The starting design is a 65-residue minibinder that lays two helices across the strands and adjoining loops of its target, a thioesterase domain-containing protein from unclassified Betaproteobacteria.

Target sequence: MTRSTAQEGVEFARDYHKKVKFAAHLGIEQIVLEPGVARMACALQPHMTNSWGIAHGGVIMTLLDVTLCMAARTLHPHSAGIMTIELSTAFIDGGKGTLQSEARVLRDGRSLIFVEGEVRNEDGTLVAKAQGTVRARQAKASE

Starting binder sequence: SLNFEQKVYLKVAIRSVRTSLRRVKASGGEDAPDPWEEIAEFARERFKKIGKPEVAEELIEEARQ

The binder's first helix runs from target Ile92 toward Glu86, while its second covers target Leu106, Phe114 and the loop from Gly109 to Leu112. All structures and binding effects described here are computed predictions, not experimental measurements. Each design is compared with the baseline, the best design up to that point.

The first design changes binder phenylalanine 42 to arginine. The original ring, on the second helix, rests against target Leu106, Arg107, Phe114 and Gln131. The substitution is predicted to diminish binding greatly, and the starting design remains the baseline. No reliable bound arrangement emerges, plausibly because arginine removes aromatic packing and brings a positive charge close to target Arg107.

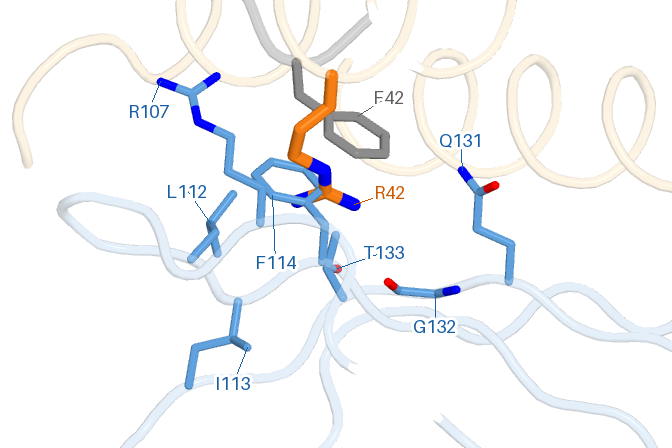
Binder phenylalanine 42 (gray) to arginine (orange), overlaid on the baseline pose, with target residues including Arg107, Phe114 and Gln131 in blue. In every panel, a dashed line is a polar contact in that particular model; the discussion ignores those that don't recur across predictions.

The next design combines binder phenylalanine 4 to histidine with glutamate 38 to phenylalanine. Phe4, on the first helix, lies against target Ile92, and Glu38, on the second, hydrogen-bonds to the target backbone from Arg110 to Leu112. The pair is computed to be strongly unfavorable and is dropped. The binder cannot be placed with confidence. A phenyl ring cannot accept those hydrogen bonds, and histidine offers a more polar packing surface, so either change could be responsible.

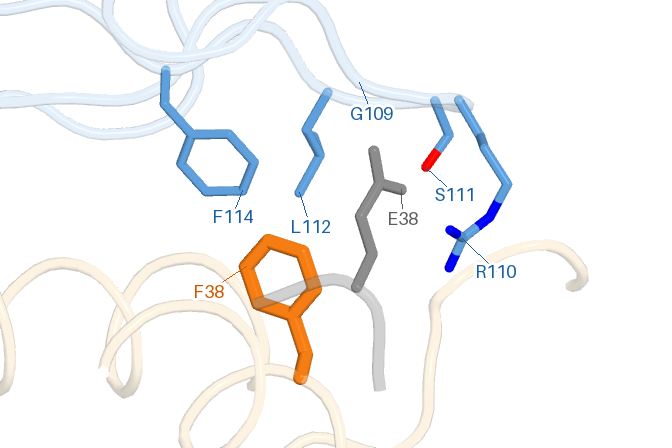
Binder glutamate 38 to phenylalanine, overlaid on the baseline pose beside target Gly109 to Leu112 and Phe114.

Binder glutamine 6 to glutamate is paired with proline 33 to aspartate. Gln6 has no lasting target contact, while Pro33, early in the second helix, leans on target Arg110. Together they are predicted to boost binding greatly, and both enter the baseline. Neither new residue holds a steady contact, although binder Glu38 gains packing against target Ser111. The contacts explain little of so large a gain; general attraction between the added negative charges and the target's arginines is one possibility.

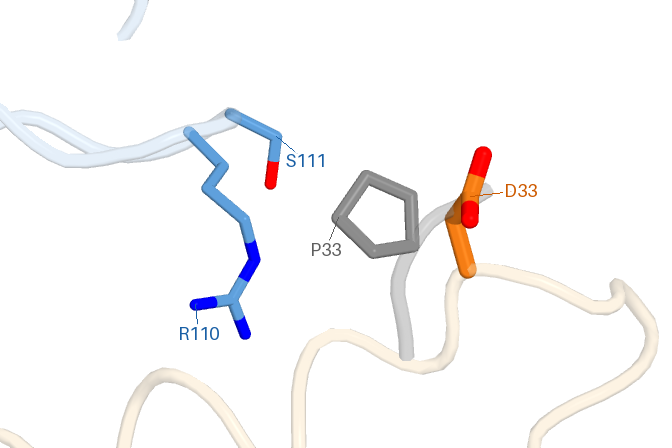
Binder proline 33 to aspartate, with target Arg110 and Ser111.

On the first helix, binder arginine 23 to methionine replaces a side chain that only grazes target Ile85. Predicted binding is essentially unchanged, and the baseline stands. Met23 settles against target Glu86, but a nonpolar chain probably gains little from an acidic neighbor.

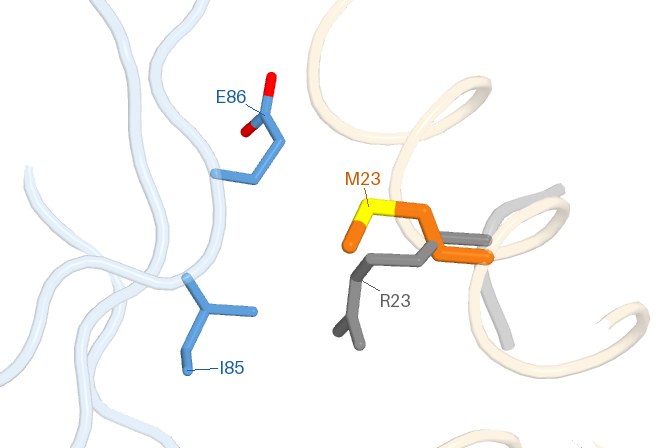
Binder arginine 23 to methionine, with target Ile85 and Glu86.

Another first-helix design changes binder tyrosine 9 to serine, removing a ring that lies along target Lys129. This is computed to be favorable, and Ser9 is carried forward. The serine hydrogen-bonds to Lys129, while binder Val12 loses its contact with that lysine. A small polar partner may suit the charged side chain better than a bulky ring does.

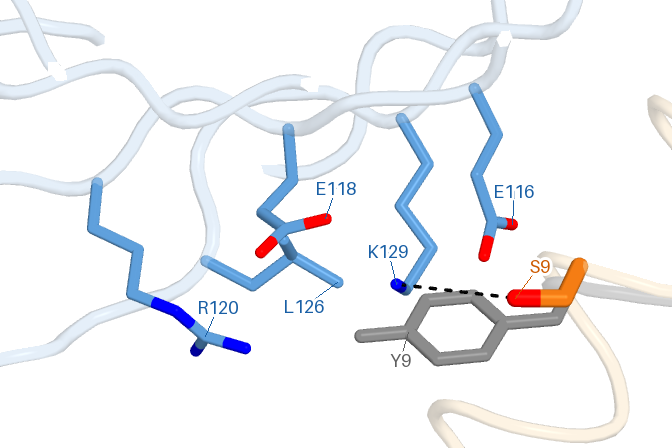
Binder tyrosine 9 to serine, with target Glu116, Glu118 and Lys129.

Binder arginine 23 to methionine is then tested in the Ser9 background, where the arginine makes no persistent target contact. The computed effect is again neutral, so Arg23 stays. Methionine meets target Glu86 as before, suggesting that this contact is worth little.

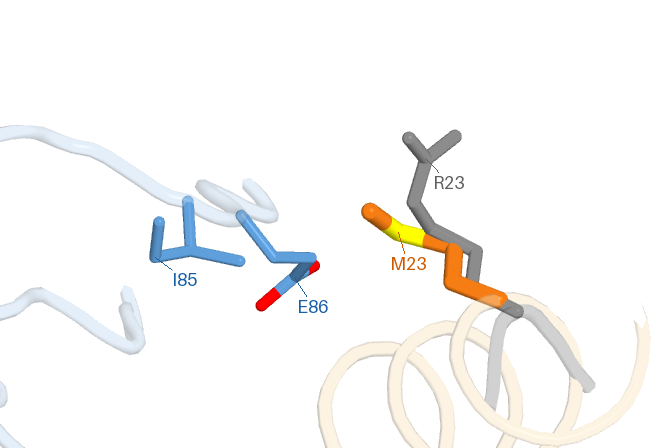
Binder arginine 23 to methionine, shown beside target Ile85 and Glu86.

The following design joins binder glutamate 5 to tyrosine with serine 16 to glutamine, both on the first helix. Glu5 forms a salt bridge with target Arg120 and touches Leu126; Ser16 hydrogen-bonds to target Glu86 and touches Gln131. The combination is predicted to diminish binding sharply and is not kept. It yields no dependable model of the complex. Loss of the salt bridge or a poor fit of glutamine could contribute, but their effects cannot be separated.

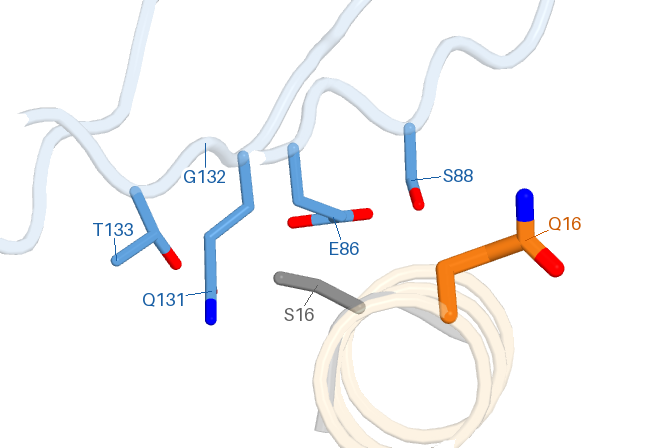
Binder serine 16 to glutamine, overlaid on the baseline pose near target Glu86, Ser88 and Gln131.

Binder valine 17 to lysine alters a first-helix residue in marginal contact with target Gln131. The result is computed to be highly unfavorable, and valine is retained. The binding geometry becomes uncertain, which the loss of such a faint contact does not explain. A long, charged side chain may disturb packing within the binder or against the target.

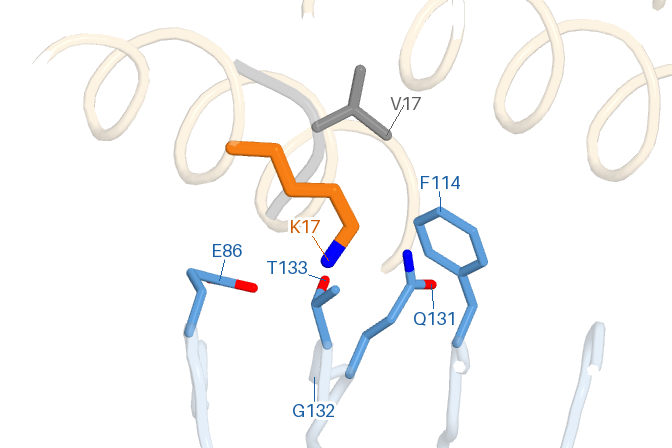
Binder valine 17 to lysine, overlaid on the baseline pose near target Phe114, Gln131 and Thr133.

On the second helix, binder glutamate 38 to histidine accompanies isoleucine 39 to leucine. Glu38 hydrogen-bonds to the target loop backbone and Ser111, while Ile39 sits against target Leu112 and Phe114. These substitutions are predicted to diminish binding severely, leaving the baseline in place. No well-defined complex is obtained. Histidine probably cannot reproduce the carboxylate's hold on the loop, which would fit the earlier Phe38 design, although neither design changes position 38 alone.

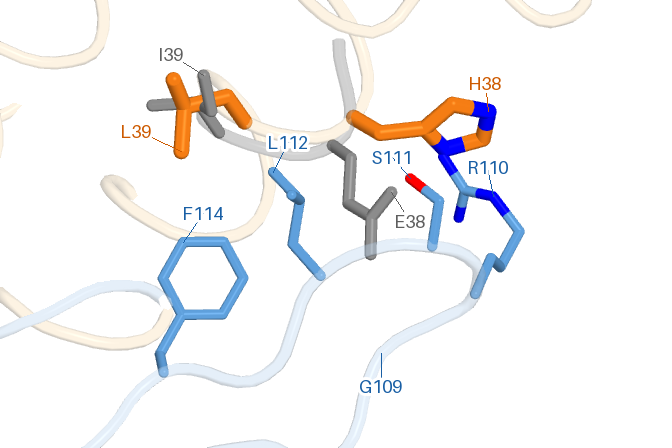
Binder glutamate 38 to histidine and isoleucine 39 to leucine, overlaid on the baseline pose with target Gly109 to Leu112 and Phe114.

Binder valine 17 to leucine is next combined with phenylalanine 42 to isoleucine. Val17 brushes target Gln131, and Phe42 contacts target Leu106, Arg107, Phe114 and Gln131. This design is computed to be very unfavorable and is set aside. Leu17 still only brushes Gln131. Ile42 keeps Arg107 and Phe114 but loses Leu106 and Gln131, while binder Val12 regains target Lys129. Together with the arginine result, this suggests that the patch prefers a broad aromatic ring, though Leu17 may share responsibility.

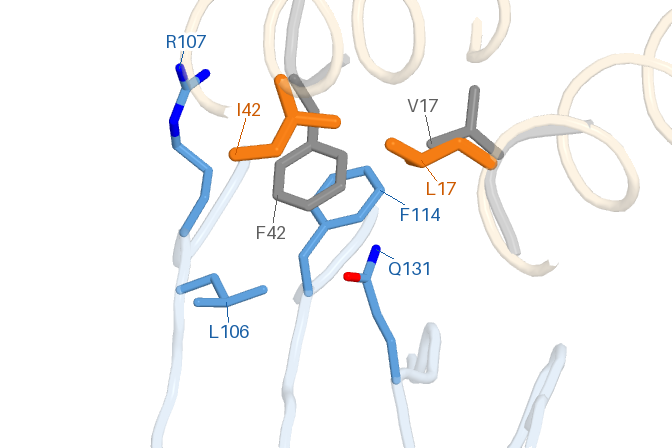
Binder phenylalanine 42 to isoleucine and valine 17 to leucine, with target Leu106, Arg107, Phe114 and Gln131.

Binder serine 16 to glutamate and threonine 19 to asparagine change neighboring helical turns. Both original residues contact target Glu86, and Ser16 also meets Gln131. Predicted binding stays about level, and neither substitution is adopted. Glu16 hydrogen-bonds to target Gln131 and Thr133, while target Glu86 gains a hydrogen bond from Asn19 and a salt bridge from binder Arg23. The cost of burying polar groups and placing an acid beside Glu86 may cancel these gains.

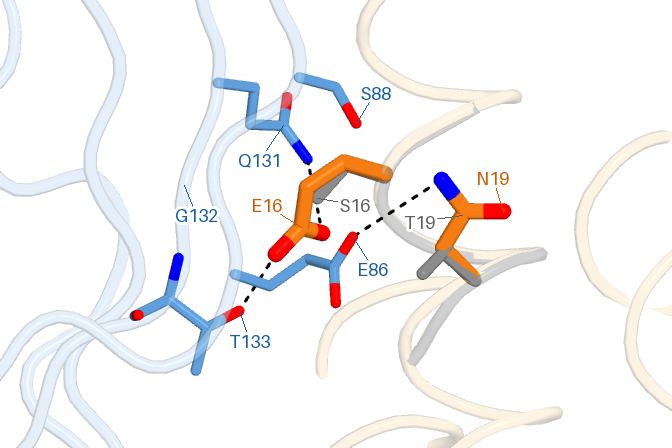
Binder serine 16 to glutamate and threonine 19 to asparagine, with target Glu86, Ser88, Gln131 and Thr133.

Further along the first helix, binder serine 20 to valine replaces a residue that scarcely reaches target Glu86 and Thr133. The substitution is computed to be roughly neutral, so the baseline is unchanged. Val20 rests on Thr133, binder Val12 reaches target Thr89, and binder Ser16 gains a backbone hydrogen bond with target Ser88. These adjustments appear too small to matter.

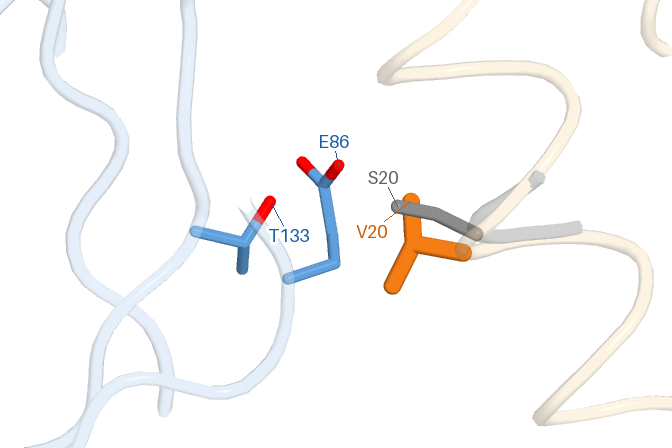
Binder serine 20 to valine, with target Glu86 and Thr133.

Binder serine 20 to leucine is then paired with proline 35 to leucine. Ser20 lies at the fringe of target Glu86 and Thr133, and Pro35, on the second helix, skims target Leu112. The pair is predicted to boost binding, and both leucines join the baseline. Each now packs against those same neighbors. Binder Val12 gains target Thr89, and binder Arg23 hydrogen-bonds to the backbone of target Ile85. In exchange, binder Glu38 loses its hydrogen bond to the target Ser111 side chain, binder Ile39 leaves target Phe114, and binder Glu5 approaches the like-charged target Glu118. Better filling of loose spaces probably outweighs these costs, but neither leucine can be credited alone.

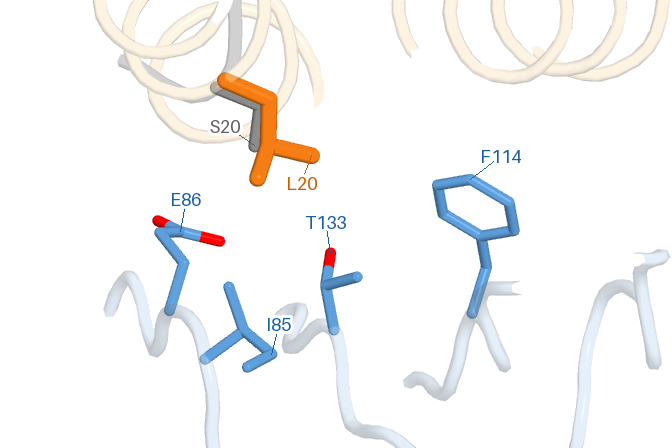
Binder serine 20 to leucine, with target Ile85, Glu86, Phe114 and Thr133.

Binder valine 12 to leucine enlarges a first-helix side chain seated on target Thr89, Ala90 and Ala130. Little change in binding is predicted, and Val12 remains. Leucine keeps those contacts and extends to target Ser88 and Lys129, so the site seems to accept extra bulk without rewarding it.

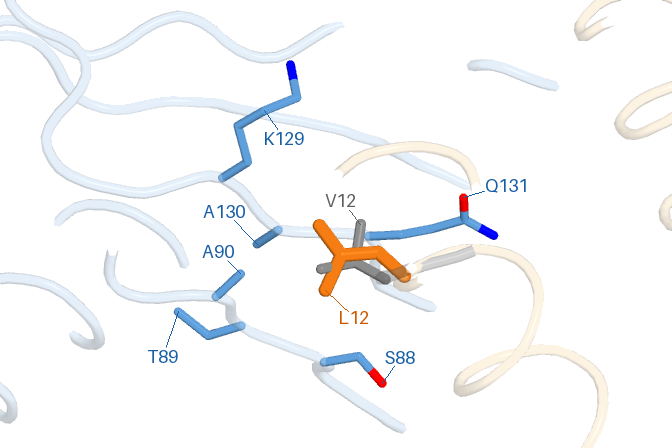
Binder valine 12 to leucine, with target Ser88 to Ala90 and Lys129 to Gln131.

A second-helix design couples binder isoleucine 39 to glutamine with phenylalanine 42 to leucine. Ile39 touches target Leu112, and Phe42 covers target Leu106, Arg107, Phe114 and Gln131. The substitutions are predicted to diminish binding greatly, and neither is carried forward. The binder's position on the target is no longer well defined. Loss of the aromatic ring is a likely cause, in line with the other replacements of Phe42, although a polar glutamine beside target Leu112 may also contribute.

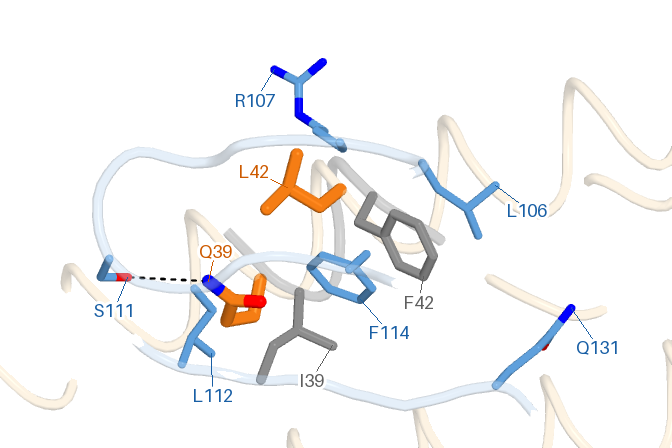
Binder phenylalanine 42 to leucine and isoleucine 39 to glutamine, with target Leu106, Arg107, Leu112, Phe114 and Gln131.

Binder arginine 15 to aspartate is combined with leucine 35 to valine. Arg15, on the first helix, lies against target Ser88 and hydrogen-bonds to the Thr89 backbone, while Leu35 contacts target Leu112. The computed outcome is close to the baseline, which is retained. Both new side chains make only glancing contact, and binder Thr19 leaves target Glu86. Compensation may come from binder Val12 and Ser16, which now engage target Ser88, and binder Leu20, which reaches target Phe114.

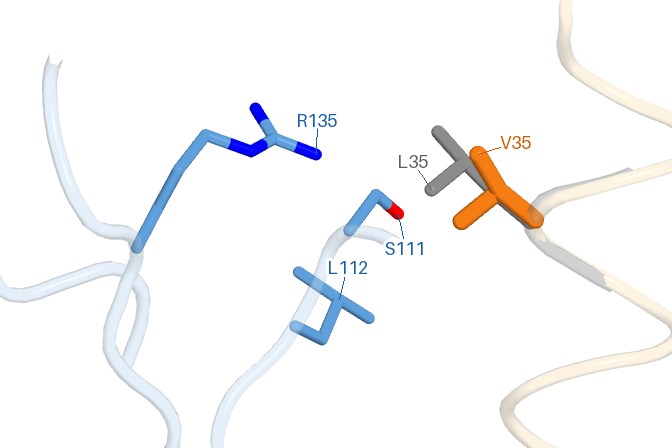
Binder leucine 35 to valine, with target Ser111, Leu112 and Arg135.

The best design overall carries Glu6, Ser9, Leu20, Asp33 and Leu35. It is predicted to bind far better than the starting design, and its interface is modelled with confidence.

Final binder sequence: SLNFEEKVSLKVAIRSVRTLLRRVKASGGEDADDLWEEIAEFARERFKKIGKPEVAEELIEEARQ

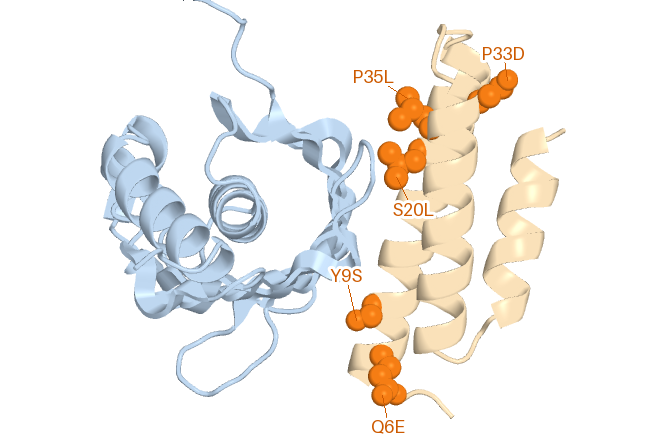
The whole final complex, with the target in pale blue, the binder in pale orange and the side chains that differ from the start as orange spheres.

For this target, the predictions favor a second helix with an aromatic ring at binder position 42, over target Leu106 and Phe114, and a carboxylate at position 38, facing the target backbone from Arg110 to Leu112. Nonpolar side chains at binder positions 35 and 39 cover target Leu112. Charge pairs surround this core, though they are not varied: binder Asp31, Glu41 and Glu45 meet target arginines, and binder Arg46 meets target Glu116.

On the first helix, the favored design keeps binder Phe4 and Val8 against target Ile92 and binder Glu5 paired with target Arg120. The predictions favor a small polar residue at binder position 9 and accept valine or leucine at 12. They also favor acids at binder positions 6 and 33 and leucines at 20 and 35, each gain being seen only for the pair. They argue most directly against a positive charge at binder position 17 or 42. Aliphatic replacements of Phe42, ring side chains in place of Glu38, and Tyr5 together with Gln16 also look best avoided, although that evidence comes from combined substitutions.